# Fitting a minibinder to PemK

The site on the mycobacterial growth inhibitor PemK posed a problem of mixed chemistry. Hydrophobic side chains on its strands and on one helix lay close to acidic ones, so a binder had to cover greasy surface while accommodating carboxylates that are costly to strip of water.

Target sequence: MALKTIQYRGVYQVLDTDLRLHPHPDDRNQKDTNKKRYFVVLSNREVCYSDDWKYVVGCPTSTDDDQATEYCVHAPKGAGNLPQDCWIRVPAVQPLDKSVLHKGQYCGELKGDPRERLEEAIVDMIGLLT

Starting binder, 83 residues: NDFDEFQLAFQTQLEIEAIEVLIEHSERYGISDEDLEVLKEIFKKLLKALESGDFEEMKELLNDKKLKKILKEANKVLKKRRQ

The binder's first helix ran across the target's Val57, Pro95 and Ile126, its second met Glu46 and Trp53, and its fourth faced Glu120 and Asp124. All structures and outcomes here were computed, and none was confirmed by experiment.

Each candidate was compared with the reference, the best design up to that point. Edited residues belong to the binder, and the partners they touch belong to the target.

## 1. Positions 18 and 47

The first candidate changed alanine 18 to histidine and leucine 47 to arginine. Ala18 had rested against Ile126, and Leu47 against Glu46.

The way I see it, the pair was a large loss for predicted binding. No reliable pose emerged, so new contacts could not be read. Histidine may have been too bulky for alanine's place, but either edit could have been responsible.

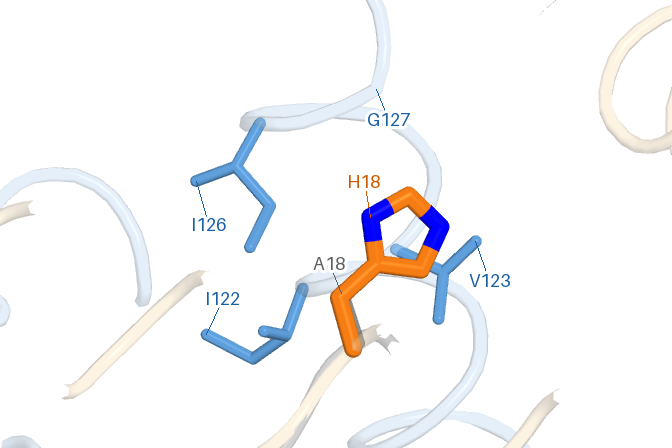
Alanine 18 to histidine near the target's Val123 and Ile126, with the old side chain gray, the new one orange and target residues blue. In every panel, a dashed line is a polar contact in that particular model; some don't hold up in repeat predictions, and the text doesn't count them.

## 2. Positions 47, 79 and 82

The edits were leucine 47 to lysine, lysine 79 to phenylalanine and arginine 82 to phenylalanine. Leu47 had lain against Glu46, Lys79 had grazed Asp124 and Leu128, and Arg82 had formed a salt bridge with Asp124.

The predicted call was much worse, again without a trustworthy pose. Replacing two positive charges with aromatic rings beside an aspartate was a plausible cause, though Lys47 could also have contributed.

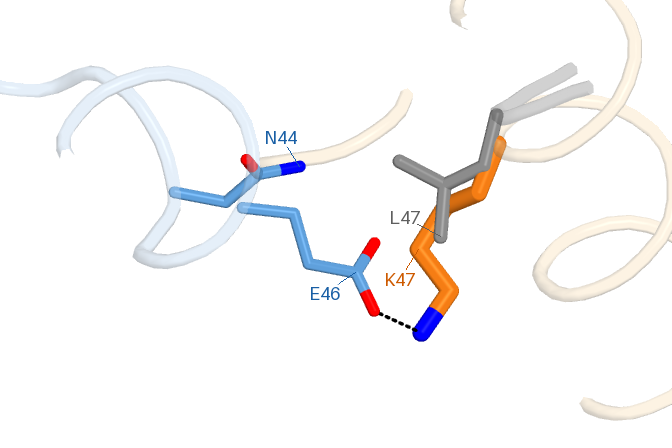
Leucine 47 to lysine beside the target's Asn44 and Glu46.

## 3. Positions 28 and 79

This candidate changed arginine 28 to tyrosine and lysine 79 to methionine. Arg28, in a loop, had paired with Glu120, while Lys79 had only brushed the target.

Against the target, these made for a worse predicted binder. Tyr28 hydrogen-bonded to Glu120, and Met79 skimmed Asp124. Both edits removed positive charge from an acidic neighborhood, which probably weakened the attraction.

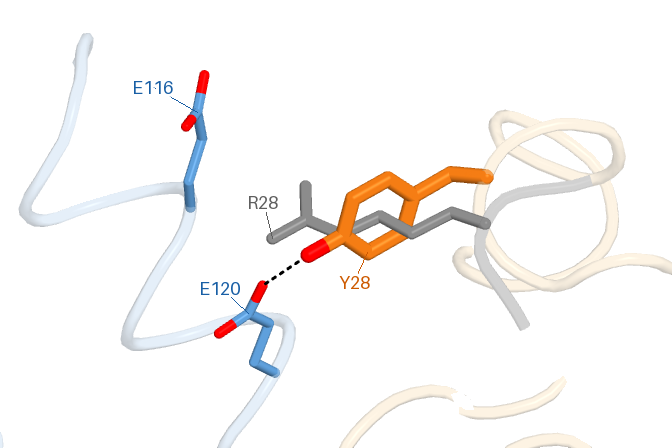
Arginine 28 to tyrosine near the target's Glu116 and Glu120.

## 4. Positions 15 and 82

Here the edits were glutamate 15 to threonine and arginine 82 to lysine. Glu15 had lightly touched Ile126 and Thr130, and Arg82 had bridged to Asp124.

I read the pair as a non-event for modelled binding. Thr15 still grazed Ile126 and Lys82 kept the salt bridge, suggesting that either cation could serve at 82.

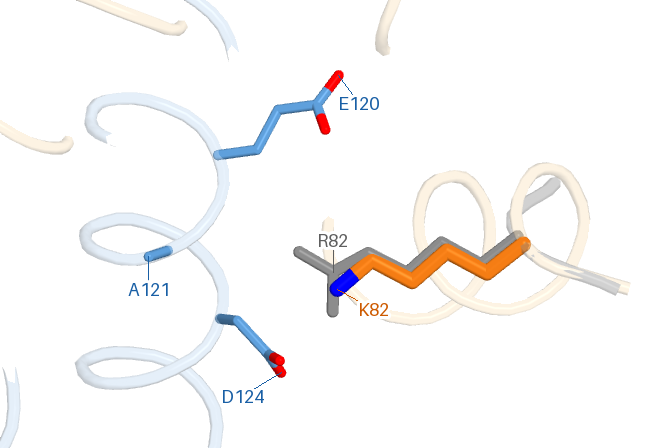
Arginine 82 to lysine near the target's Glu120 and Asp124.

## 5. Positions 10 and 75

The candidate changed phenylalanine 10 to methionine and asparagine 75 to histidine. Phe10 had covered Val57, Val93, Gln94 and Pro95. Asn75, on the fourth helix, had sat against Gly127.

The predicted call was much better, and this became the reference. Met10 retained Val57 and Pro95. His75 hydrogen-bonded to both the side chain and backbone of Asp124 and lay against Gly127 and Leu128. The binder's Glu15 also settled onto Ile126, and its Lys68 onto Thr130. Histidine's combination of polar bonding and a flat ring was an attractive explanation, but the two edits shared the credit.

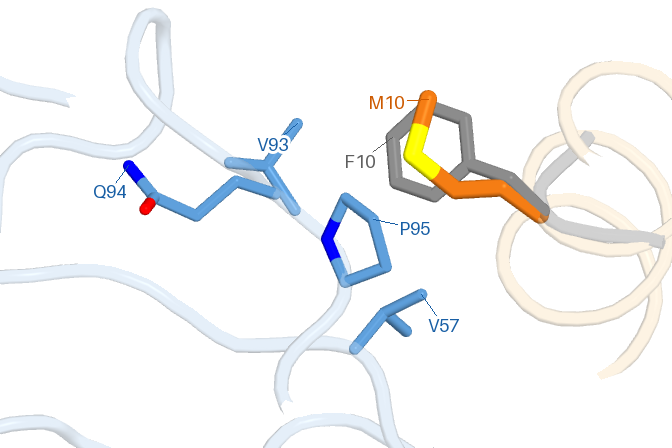
Phenylalanine 10 to methionine among the target's Val57, Val93, Gln94 and Pro95.

## 6. Positions 47 and 75

The edits were leucine 47 to glutamine, beside Glu46, and histidine 75 to tyrosine, where the imidazole had bonded to Asp124.

Together they made for a far worse predicted binder. Gln47 gained hydrogen bonds to Asn44 and Glu46. Tyr75 touched Asp124, Gly127 and Leu128 but lost histidine's hydrogen bonds, which may have outweighed the new ones.

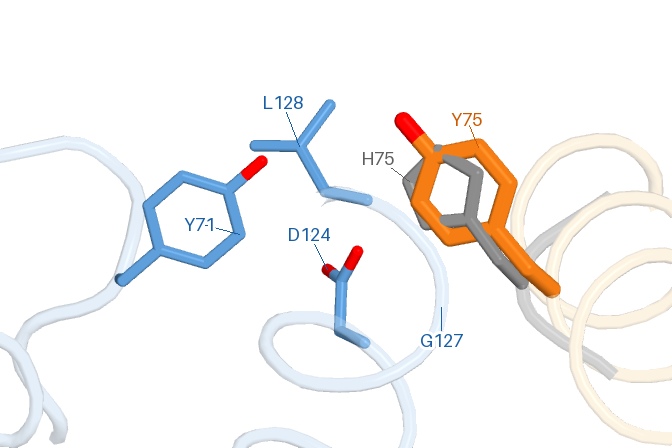
Histidine 75 to tyrosine near the target's Asp124, Gly127 and Leu128.

## 7. Position 75

This candidate changed only histidine 75 to tyrosine, replacing the ring that had bonded to Asp124 and covered Gly127 and Leu128.

As I see it, this was a large loss for predicted binding. The hydrogen bonds vanished again, and the binder's Glu15, Lys68 and Leu71 lost their contacts with Ile126 or Thr130. The longer ring probably could not offer a donor where histidine had. This edit alone could account for the previous result.

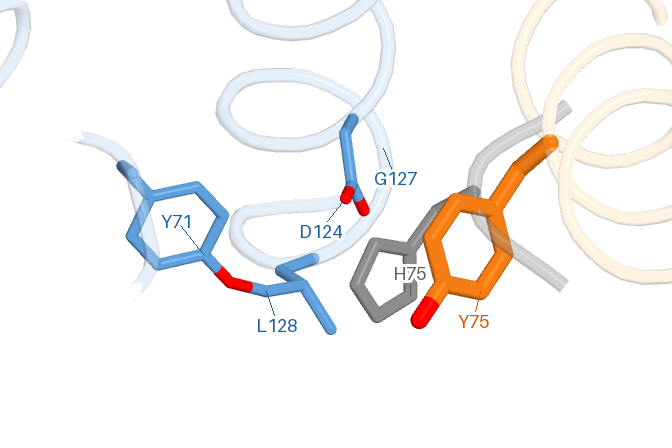
Histidine 75 to tyrosine, made alone, with the target's Tyr71, Asp124, Gly127 and Leu128.

## 8. Position 78

The sole edit was leucine 78 to isoleucine. Leu78 had nestled against Glu120, Val123 and Asp124.

The computed call was better, and Ile78 entered the reference. It kept the same partners, while the binder's Tyr29 gained contact and a hydrogen bond with Glu120. Moving the side chain's branch point may have let the neighboring loop sit more favorably.

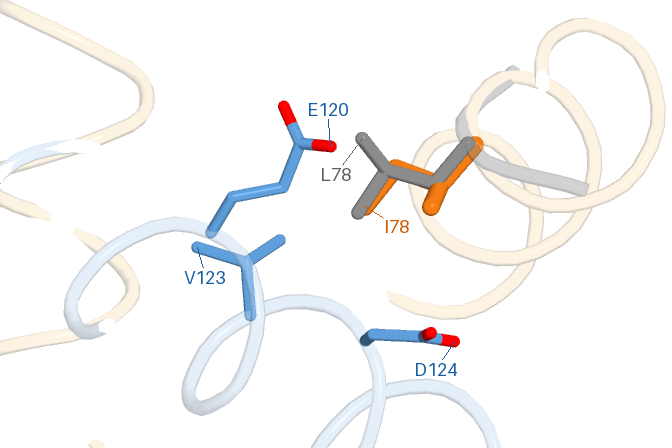
Leucine 78 to isoleucine against the target's Glu120, Val123 and Asp124.

## 9. Positions 14 and 71

The edits were leucine 14 to methionine and leucine 71 to phenylalanine. Leu14 had touched Val57 and Val93, and Leu71 had touched Ile126.

The result was a worse predicted binder. Met14 additionally reached Leu42 and Ile122, and Phe71 reached Val123. However, the binder's Ala18 lost Val123 and Ile126, and its Ala9 lost Trp53. The new side chains may have propped the first helix away from the surface.

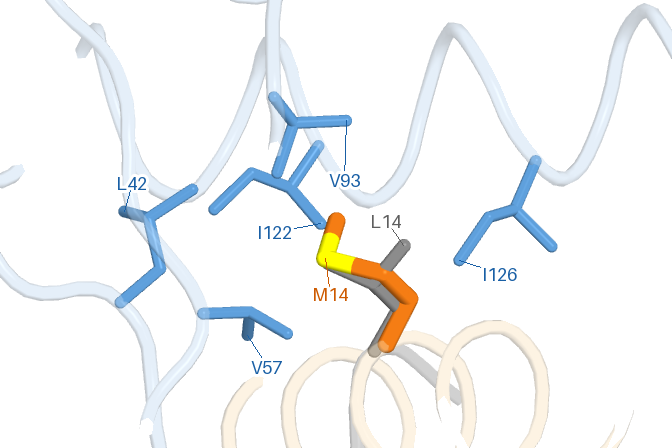
Leucine 14 to methionine among the target's Leu42, Val57, Val93 and Ile122.

## 10. Position 15

This candidate changed glutamate 15 to threonine. In the reference, Glu15 lay against Ile126.

To my eye, this was a loss for modelled binding. Thr15 made no lasting contact, probably because it lacked glutamate's reach. The same edit had been part of the neutral fourth candidate, but Glu15 had then only grazed the target and presumably had less to lose.

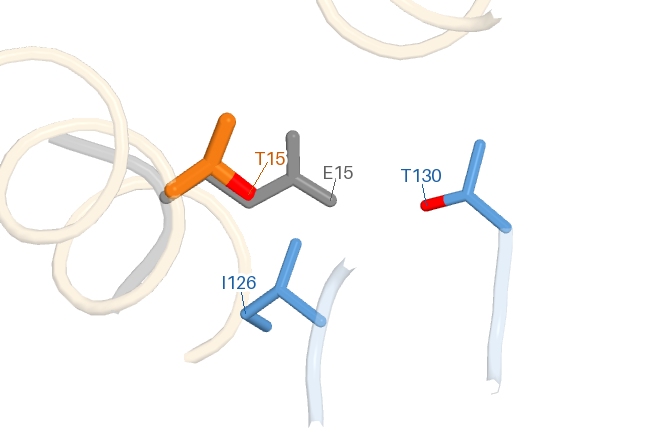
Glutamate 15 to threonine near the target's Ile126 and Thr130.

## 11. Position 51

The edit was glutamate 51 to arginine, on the second helix, where Glu51 had made no consistent contact.

The predicted call was no real difference, so the reference stayed. Arg51 formed a salt bridge with Glu46, while the binder's Ala9 lost Trp53. A charge pair at the rim may barely have repaid the cost of displacing water.

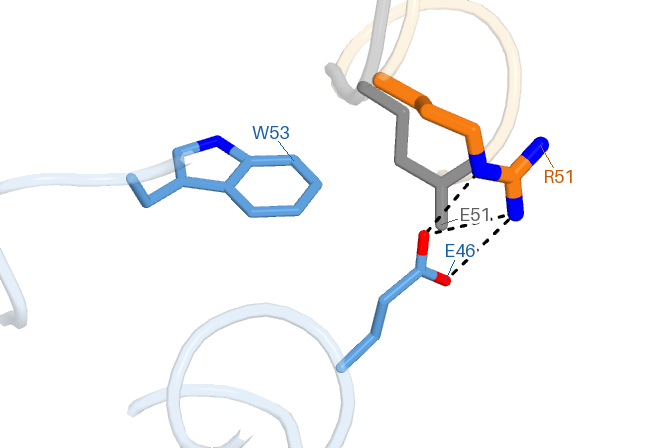
Glutamate 51 to arginine near the target's Glu46 and Trp53.

## 12. Positions 3 and 15

The candidate combined phenylalanine 3 to glutamate with glutamate 15 to threonine. Phe3 had stayed clear of the target, and Glu15 had rested on Ile126.

Against the target, the pair made for a worse predicted binder. Glu3 found no partner and Thr15 only brushed Ile126. New salt bridges appeared elsewhere, but the binder's Phe6, Ala9 and Gln13 each lost a contact. Thr15 was the likelier cause, given its result alone.

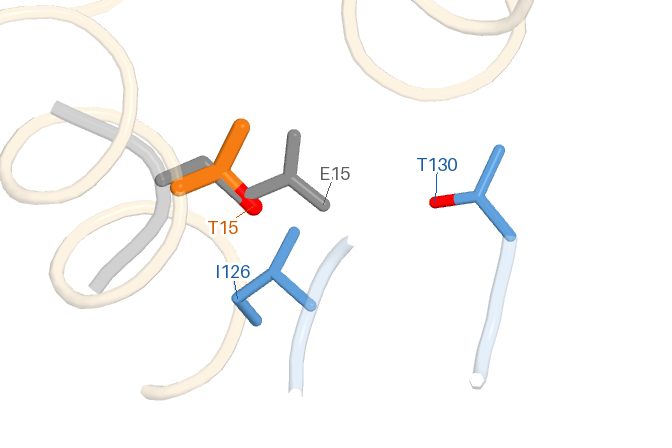
Glutamate 15 to threonine beside the target's Ile126 and Thr130.

## 13. Positions 47, 79 and 82

The edits were leucine 47 to methionine, lysine 79 to glutamine and arginine 82 to lysine. Leu47 had skimmed Asn44 and Glu46, Lys79 had skimmed Asp124, and Arg82 had bridged to Glu120 and Asp124.

I count this a gain for predicted binding, and all three were carried forward. Met47 lay against Glu46, Gln79 hydrogen-bonded to Asp124, and Lys82 bridged to Glu70 and Asp124. Turning glancing contacts into firmer ones probably helped, although no single edit could be credited.

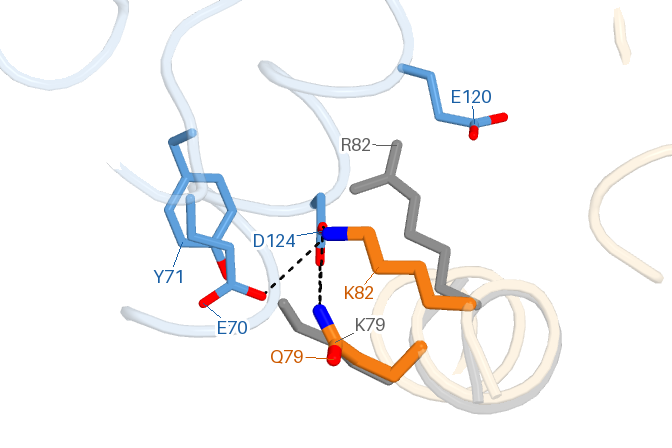
Arginine 82 to lysine and lysine 79 to glutamine near the target's Glu70, Glu120 and Asp124.

## 14. Positions 14 and 20

This candidate changed leucine 14 to tyrosine and glutamate 20 to aspartate. Leu14 now touched Val93, Ile122 and Ile126, and Glu20 hydrogen-bonded to Asn44.

The computed call was little difference, and neither edit was kept. Tyr14 touched Val57, Val93 and Ile126 and bonded to the Val93 backbone, while Asp20 merely leaned on Asn44. The binder's Phe6 lost Tyr55 and Pro95, and its Met10 lost Val57, so gains and losses may have cancelled.

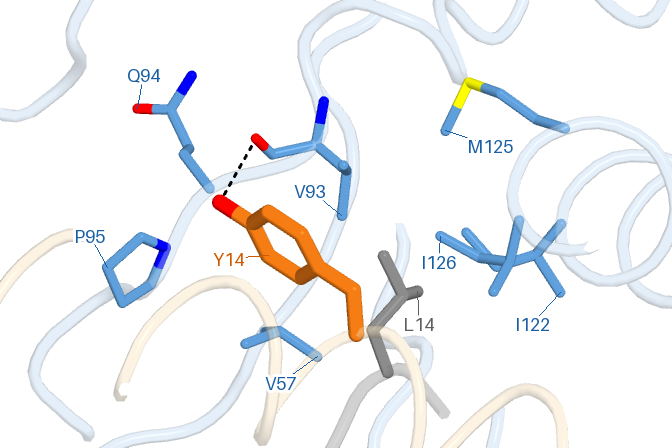
Leucine 14 to tyrosine among the target's Val57, Val93, Ile122 and Ile126.

## 15. Positions 28, 51 and 68

The edits were arginine 28 to lysine, glutamate 51 to lysine and lysine 68 to valine. Arg28 had paired with Glu120, Glu51 had touched Trp53 close to the like-charged Glu46, and Lys68 had met Thr130.

These made for an essentially unchanged predicted binder and were dropped. Lys28 kept its salt bridge, Val68 kept Thr130, and Lys51 paired with Asp52 while retaining Trp53. Once more, charge at 51 seemed to matter little.

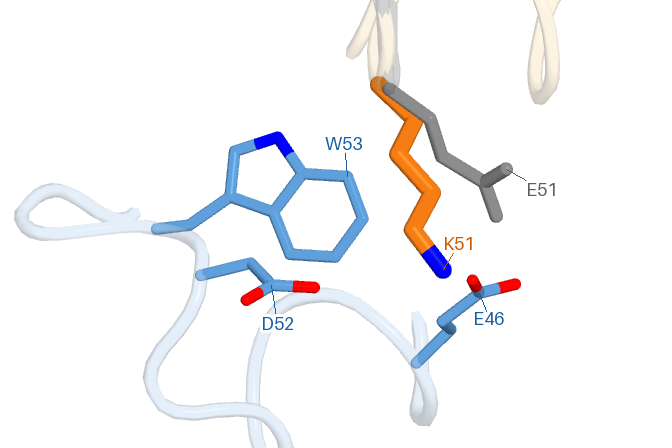
Glutamate 51 to lysine near the target's Glu46, Asp52 and Trp53.

## 16. Position 72

The edit was lysine 72 to arginine, where Lys72 had made faint contact with Gly127.

The way I see it, this was a non-event for predicted binding, and the reference stood. Arg72 reached Thr130, at the end of the target chain, which was perhaps too exposed to reward another contact.

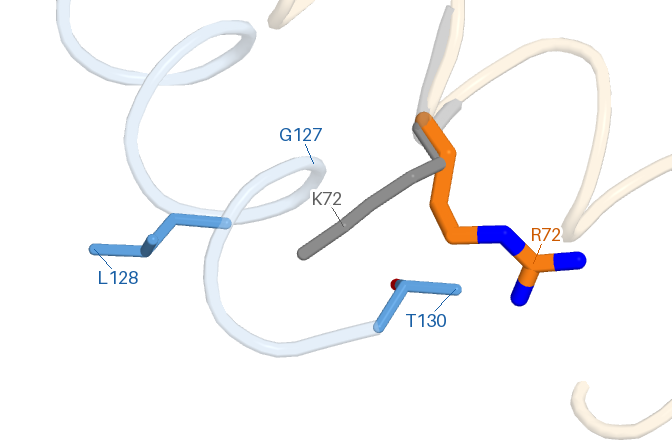
Lysine 72 to arginine near the target's Gly127, Leu128 and Thr130.

## 17. Position 68

This candidate changed only lysine 68 to valine. Lys68 had rested against Thr130.

The predicted call was no appreciable difference, and the edit was not kept. Val68 preserved the contact, suggesting that charge was unnecessary there. The binder's Lys82 lost its bridge to Glu70 without evident cost.

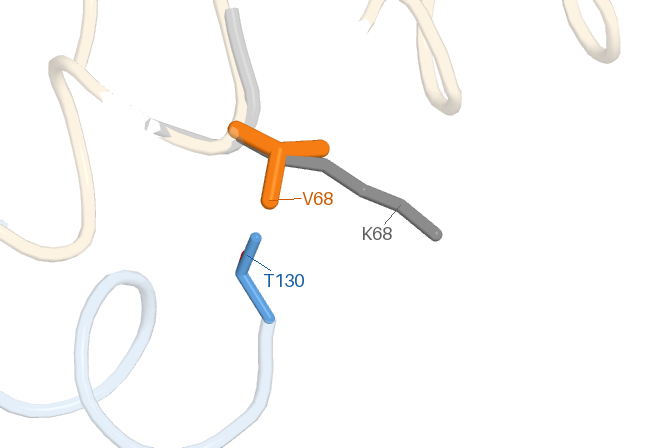
Lysine 68 to valine beside the target's Thr130.

## The best design

Candidate 13 was the best overall, with a confidently modelled interface and far better predicted binding than the start. Its substitutions were Met10, Met47, His75, Ile78, Gln79 and Lys82.

Final sequence: NDFDEFQLAMQTQLEIEAIEVLIEHSERYGISDEDLEVLKEIFKKLMKALESGDFEEMKELLNDKKLKKILKEAHKVIQKRKQ

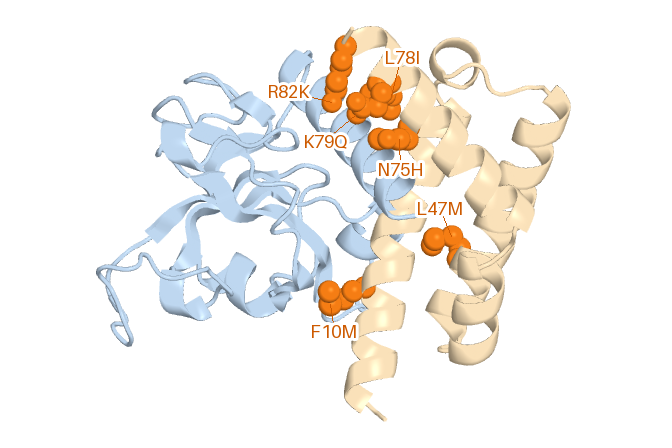
The final complex, with the target pale blue, the binder pale orange and side chains that differ from the start as orange spheres.

## What the predictions favor

The predictions favored surrounding the target's Asp124 with polar partners: histidine at binder position 75, glutamine at 79 and a cation at 82. Histidine had the clearest support, since tyrosine in its place was very costly. For the target's Glu120, they favored a cation at 28, with isoleucine at 78 and Tyr29 alongside.

On the first helix, the best design used Phe6, Met10, Leu14 and the small Ala18 to cover the target's hydrophobic surface from Pro95 to Ile126. Position 15 preferred glutamate's reach over threonine. The binder's Gln13 and Glu17, never varied, bonded to the target's Ser43, Asn44 and Arg9. Methionine suited position 47, although no edit there was tested alone.

The predictions argued against stripping positive charge from the binder's face opposite Glu120 and Asp124, and against adding bulk that displaced existing contacts. Edits at the peripheral positions 51, 68 and 72 brought no predicted benefit, even when they added a salt bridge.